Engineer: The target is an FeS assembly SUF system protein from Desulfurococcales: MVNEEEVKRKIIAILETIVDPEIGIDVYNLGMIYGIEVIDEKHVKIKMTLTTPICPLANVIPMMIVEELKSKLGIEADIELVYDPPWTPEMMTEKGRRIFKERYGYDLVEAYKSMYGSRTSSE

The starting design is a 77-residue minibinder: SAEEIVKNYSIQLKKAIRLLIRYRKKLENDDEDSEKTEKYIYYLEELIDFLIEKIIKKIKEEGDIKLIFIFLYYFFN

Folding the sequences together gives this model.
Amino acid sequence: MVNEEEVKRKIIAILETIVDPEIGIDVYNLGMIYGIEVIDEKHVKIKMTLTTPICPLANVIPMMIVEELKSKLGIEADIELVYDPPWTPEMMTEKGRRIFKERYGYDLVEAYKSMYGSRTSSE
Amino acid sequence: SAEEIVKNYSIQLKKAIRLLIRYRKKLENDDEDSEKTEKYIYYLEELIDFLIEKIIKKIKEEGDIKLIFIFLYYFFN
């Protein structure tokens, strides 16, 4: 009935409504979702990370994803929370990068590259 | 924009409160691992406090009463 691409599209739409509280941008466009594996029409695995893994607020995000997918799509999501590779601003989608720039007035990816590049000479 | 920021945080606040209510009911029914449920309730309460603070701060910074109506609209709808 429901194919893998349609299931992923519906899941992504839900993910775009769940905002990282620190940054204020949705988890999908922040690049926090490393992968979506469709097991069947009612069961998926989601591999993801957090931008601030040591903050108590971050622990809510996987739980909120599970509950939203269950309540809105009837899908049981198995979350694999990983920290390798660690999240970086370069993981944002182009949309997420634009939203960040519009909201905060600067390009986070360029700021990250500048800070990363400036450290290479001292080590 | 200020309106978009208040909108997005208000929607998230509504989600967080709905989830908190569901988890408090889980705890009363004793059907799940109560230690994990209590920990998630704690994290949700922290998130709710954070979101309220962000919304209030943004409304105060802008001084625009229209932002209060935006909060009420998206929180209750």
């Amino acid at each position: 009935m429901v194919n893998e691409e349609e299931v992923k599209r519906k899941i992504i739409a839900i993910l775009e409504t769940i905002v990282d509280p620190e940054i204020g941008i949705d988890v999908y466009n922040l690049g926090m979702i490393y992968g979506i594996e469709v097991i069947d029409e009612k069961h998926v695995k989601i591999k993801m990370t957090l931008t601030t893994p040591i903050c108590p607020l971050a622990n809510v995000i996987p739980m909120m994803i599970v509950e939203e997918l269950k309540s809105k799509l009837g899908i049981e999501a198995d979350i694999e929370l990983v920290y390798d590779p660690p999240w970086t601003p370069e993981m944002m989608t182009e949309k997420g990068r634009r939203i960040f720039k519009e909201r905060y007035g600067y390009d986070l990816v360029e700021a990250y590259k500048s800070m990363y590049g400036s450290r290479t000479s001292s080590e | 924009s200020a309106e978009e920021i208040v909108k997005n945080y208000s929607i998230q606040l509504k989600k967080a409160i709905r989830l908190l209510i569901r988890y408090r009911k889980k705890l009363e029914n004793d059907d799940e691992d109560s230690e994990k449920t209590e920990k998630y309730i704690y994290y949700l309460e922290e998130l709710i406090d954070f979101l309220i603070e962000k919304i209030i701060k943004k409304i105060k910074e802008e001084g625009d009463i229209k932002l209060i109506f935006i909060f009420l609209y998206y929180f209750f709808n």

Where do they meet?

Analyst: Binder helix 1 lies along the target's V19–G24 loop and reaches its helical residues M63, M64, E67 and E68. Binder helix 2 covers a nonpolar patch around target P21, L57 and V60. All structures and binding outcomes here are computed, not measured.

Engineer: Judge the Y23D/Y40R variant: does predicted binding drop?

Analyst: Yes, it drops. Both binder tyrosines rest against target M63, and the charged pair yields no reliable pose. Losing both rings may strip cover from that methionine.

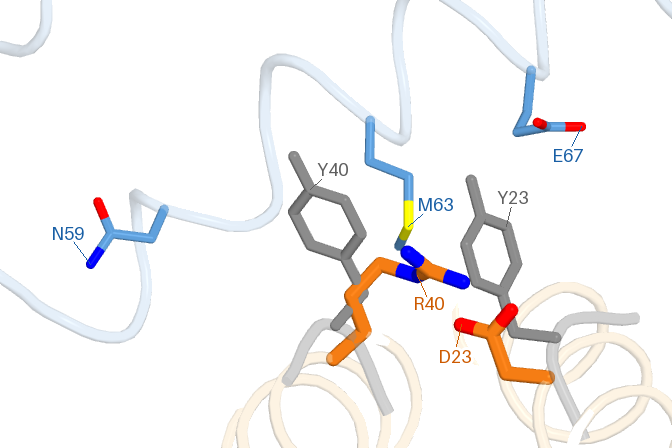
Y23D/Y40R near target N59, M63 and E67, with old side chains gray, new ones orange and target residues blue. Only one of the repeated predictions is pictured each time, with dashes for its possible hydrogen bonds; the text counts only contacts that most of the models share.

Engineer: Any binding penalty from I5Y/L19F/Y23R?

Analyst: Yes, a predicted penalty. On helix 1, I5 meets target R103, L19 meets target M63, M64 and E67, and Y23 shares M63. The variant cannot be placed with confidence, so no single replacement takes the blame.

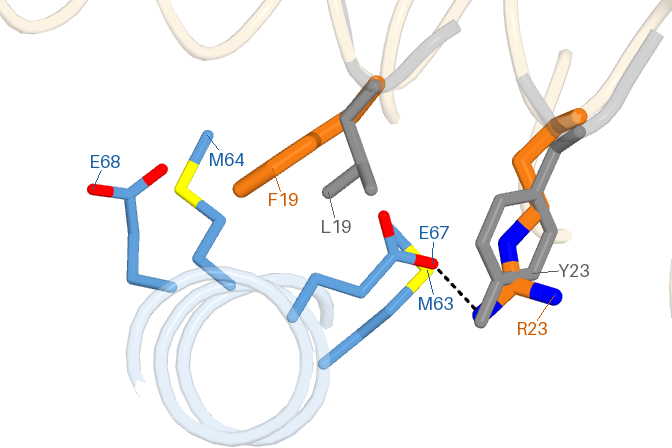
L19F/Y23R beside target M63, M64, E67 and E68.

Engineer: Does Q12W/Y43V show enhanced affinity over the running best?

Analyst: No, predicted affinity is diminished. Binder Q12 hydrogen-bonds to the target V19 backbone, while Y43 touches target P56 and N59. Tryptophan may be too bulky or valine too short, but the new arrangement is uncertain.

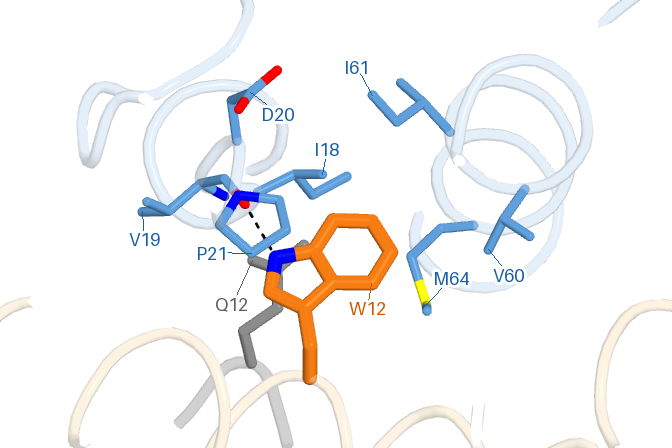
Q12W among target V19, P21 and M64.

Engineer: Would L44Y/F50W make the binder better?

Analyst: Probably not; it looks worse. On helix 2, L44 contacts target V60 and M63, and F50 contacts target P21 and L57. The larger replacements give no dependable pose, perhaps because they crowd this patch.

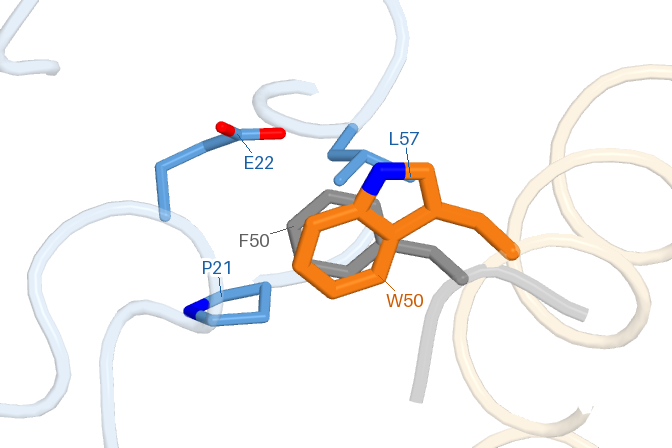
F50W beside target P21, E22 and L57.

Engineer: Judge Y23K/E46Y: does predicted binding drop?

Analyst: Yes, it drops, so the start remains the running best. Binder Y23 loses the ring that meets target M63, whereas E46 only grazes target L57. Without a trustworthy new pose, the cause stays open.

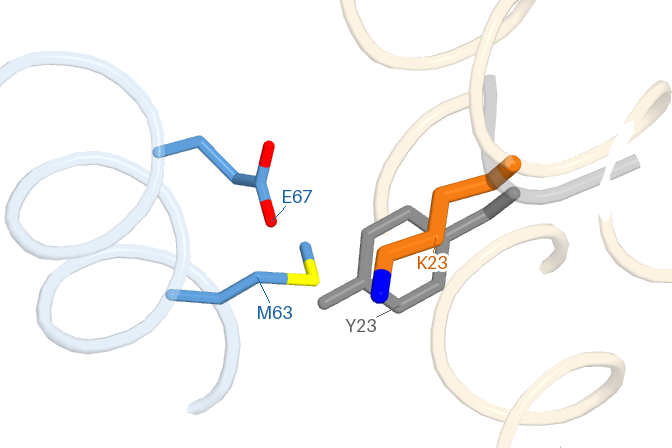
Y23K near target M63 and E67.

Engineer: Any binding penalty from K15I/L47M?

Analyst: None; it's a predicted bonus, and both carry forward. Binder position 15 gives up hydrogen bonds to target T17, and its isoleucine lies against target M64, E67 and E68. Flexible M47 keeps leucine's contacts with target P21, L57 and V60 and adds M64. Better nonpolar cover of that methionine may explain the pair's gain.

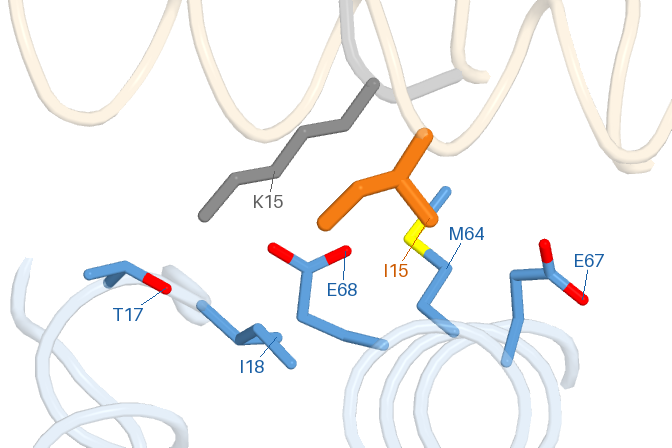
K15I among target T17, M64, E67 and E68.

Engineer: Does N8D/L44I show enhanced affinity over the running best?

Analyst: No, it is predicted to be comparable, and is not kept. Binder position 8 trades a hydrogen bond to the target E16 backbone for contact with target V19. Position 44 shifts from target V60 to M63. The exchanges may simply balance.

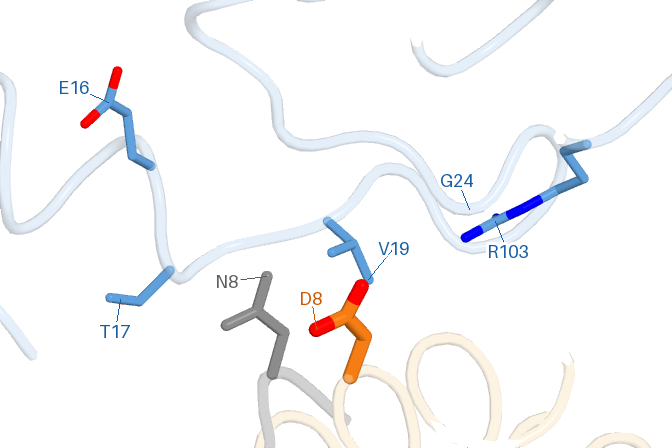
N8D near target E16, T17, V19 and R103.

Engineer: Would N8D/F50L make the binder better?

Analyst: Probably not; it looks worse. It removes the amide bonding to target E16 and the ring against target P21 and L57. No clear pose emerges, so contacts cannot explain the decline.

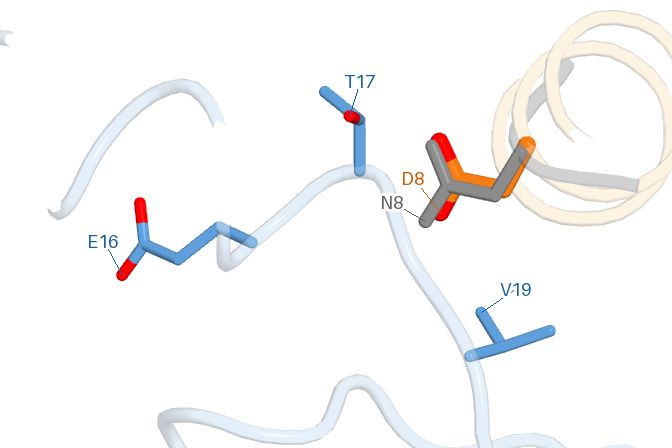
N8D beside target E16, T17 and V19.

Engineer: Judge L44Y/M47V: does predicted binding drop?

Analyst: Yes, sharply, and the placement becomes unreliable. Tyrosine may crowd target V60, where binder L44 sits, while valine probably cannot match M47's reach across target P21, L57, V60 and M64.

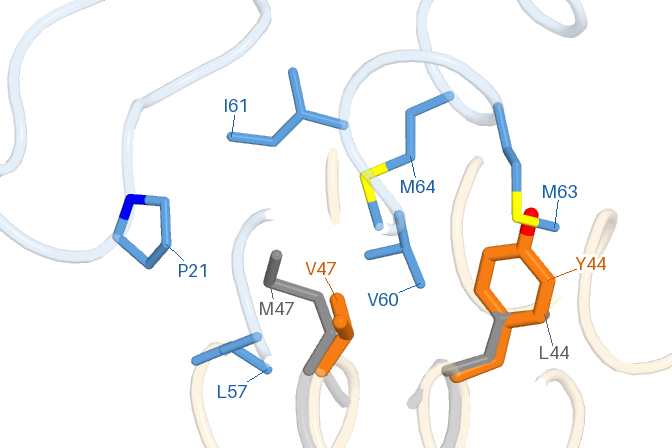
L44Y/M47V laid onto the earlier design's pose, near target P21, L57, V60 and M64.

Engineer: Any binding penalty from I11R/Y40D/F50L?

Analyst: None; the prediction improves, making this the running best. Each position keeps its target partners: T17 for 11, M63 for 40, and P21 and L57 for 50. Binder Y9 gains a hydrogen bond to the target P21 backbone as N8 loses its bond to target E16. These contacts single out no replacement.

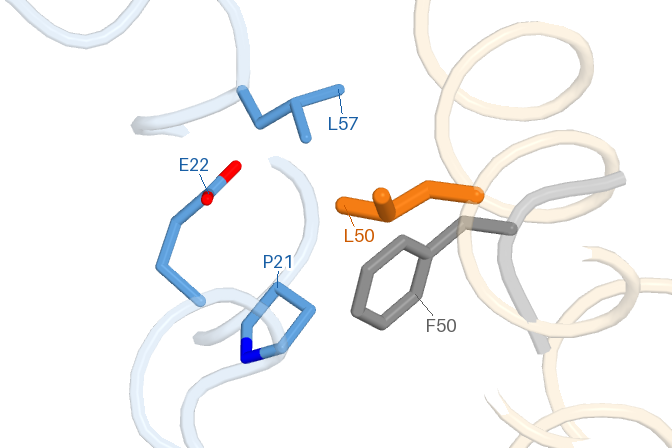
F50L beside target P21, E22 and L57.

Engineer: Does R11N/L44W show enhanced affinity over the running best?

Analyst: No, expected affinity is greatly diminished, with no convincing pose. Asparagine may fall short of target T17, which binder R11 touches, and tryptophan may not fit where L44 meets target M63.

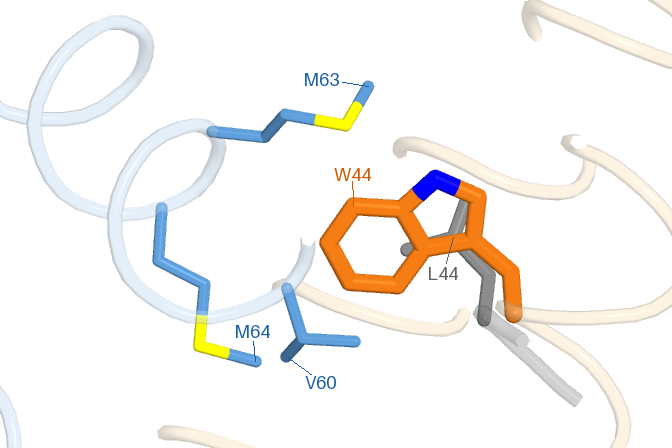
L44W near target V60, M63 and M64.

Engineer: Would N8D/Q12S make the binder better?

Analyst: Probably, yes, and both are kept. Binder position 8 exchanges contact with target V19 for a salt bridge to target R103. Serine 12 sheds glutamine's packing but hydrogen-bonds to the target backbone at T17 as well as V19. Its small size may let helix 1 settle closer, since binder I15 now reaches target I18, and A16 reaches target M64.

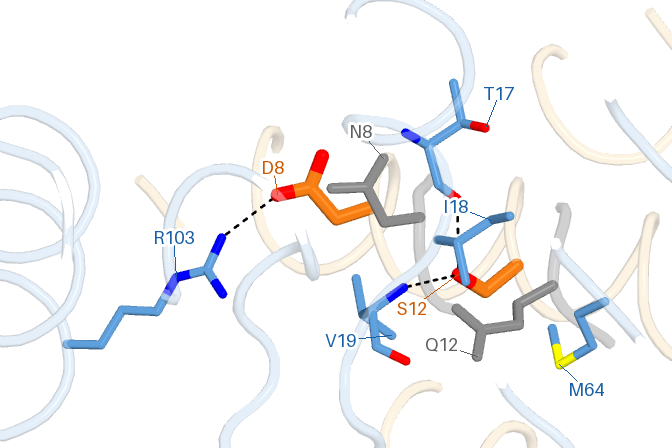
N8D/Q12S with target T17, V19, M64 and R103.

Engineer: Judge L44I/K58V: does predicted binding drop?

Analyst: No, it climbs, and both carry forward. Binder L44 by now only brushes target V60, whereas isoleucine nestles against V60 and M63. Position 58 makes no lasting target contact either way, and binder S1 gains a backbone hydrogen bond to target E102. The added packing may help, though L44I brings no gain in its earlier pairing with N8D.

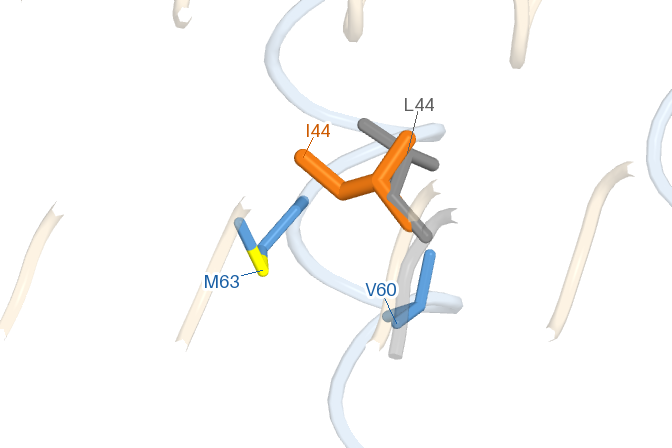
L44I beside target V60 and M63.

Engineer: Any binding penalty from S1N/D8W/Y9Q?

Analyst: Yes, a large predicted penalty. Binder Y9 covers target V19, P21 and G24 and hydrogen-bonds to that loop's backbone; glutamine merely skims V19. Position 1 loses its bond to target E102, and position 8 makes only glancing contact before and after. Losing the grip on the loop is a plausible cause.

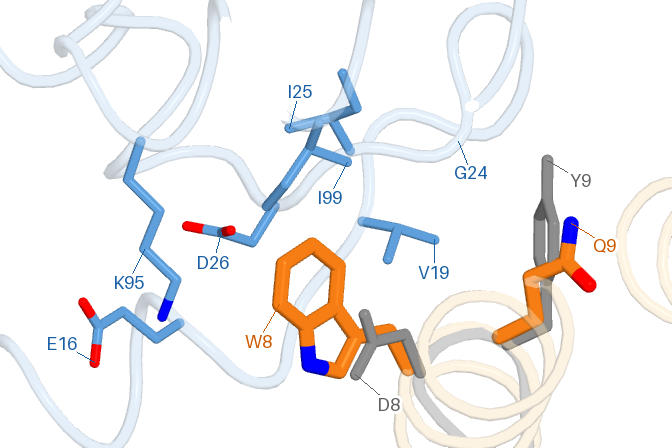
D8W/Y9Q near target E16, V19 and G24.

Engineer: Does A16F/K54M show enhanced affinity over the running best?

Analyst: No, modelled affinity is much diminished, and the pose is unresolved. Binder A16 sits against target M64, possibly leaving no room for a ring. Neutral methionine also cannot keep K54's salt bridge to target E22.

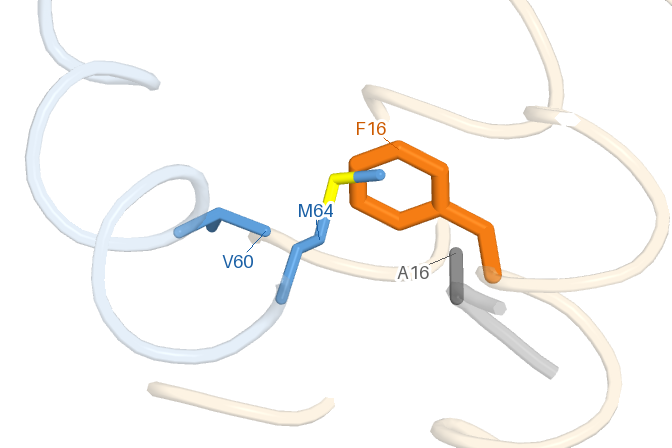
A16F near target V60 and M64.

Engineer: Would S12Q/L50Y make the binder better?

Analyst: Probably not; it looks far worse. Glutamine regains packing against target I18, V19 and M64 but loses serine's bond to target T17. Tyrosine adds a hydrogen bond to the target P21 backbone and contact with L57. Yet binder S1 and Y9 lose bonds to target E102 and G24, and I15 leaves target I18. The extra bulk may displace helix 1.

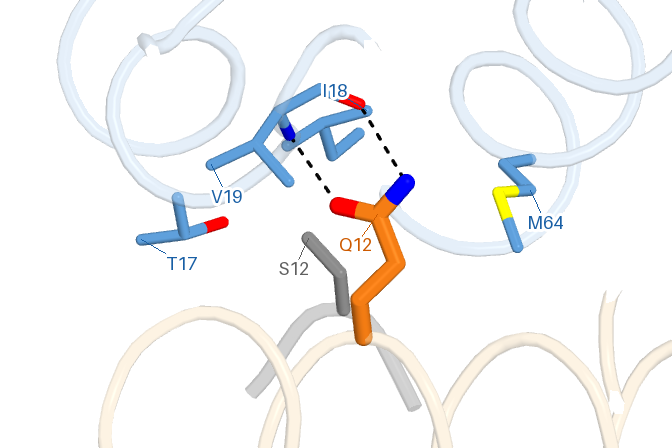
S12Q among target T17, I18, V19 and M64.

Engineer: Which design is best overall?

Analyst: The one carrying N8D/I11R/Q12S/K15I/Y40D/L44I/L47M/F50L/K58V, predicted to be far better than the start, with a confidently modelled interface: SAEEIVKDYSRSLKIAIRLLIRYRKKLENDDEDSEKTEKDIYYIEEMIDLLIEKIIKVIKEEGDIKLIFIFLYYFFN

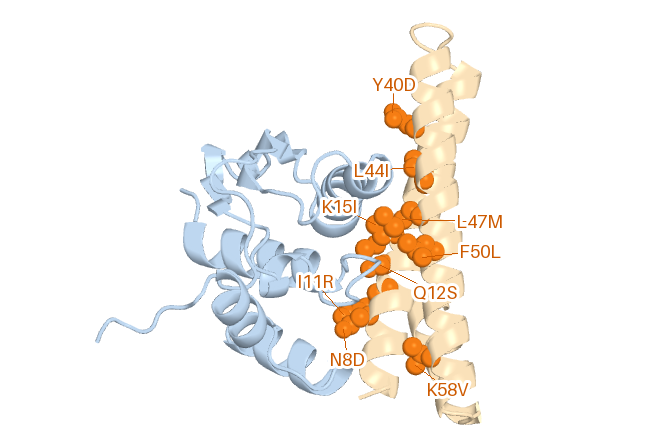
The final complex, with the target pale blue, the binder pale orange and side chains that differ from the start as orange spheres.

Engineer: What does this target want from a binder?

Analyst: On helix 1, the predictions favor tyrosine at 9 and a small serine at 12, both bonding to the target's backbone, with nonpolar I15, A16 and L19 around target M64. On helix 2, they favor medium-sized hydrophobic residues, I44, M47 and L50, over target P21, L57, V60 and M63. At the edges, binder R18, R22 and K54 pair with target E68, E67 and E22, respectively.

They disfavor designs with aromatics at binder 16 or 44, tryptophan or tyrosine at 50, or charge at 23. Because replacements come in groups, these preferences are inferences, and context matters: N8D appears in better, comparable and worse designs.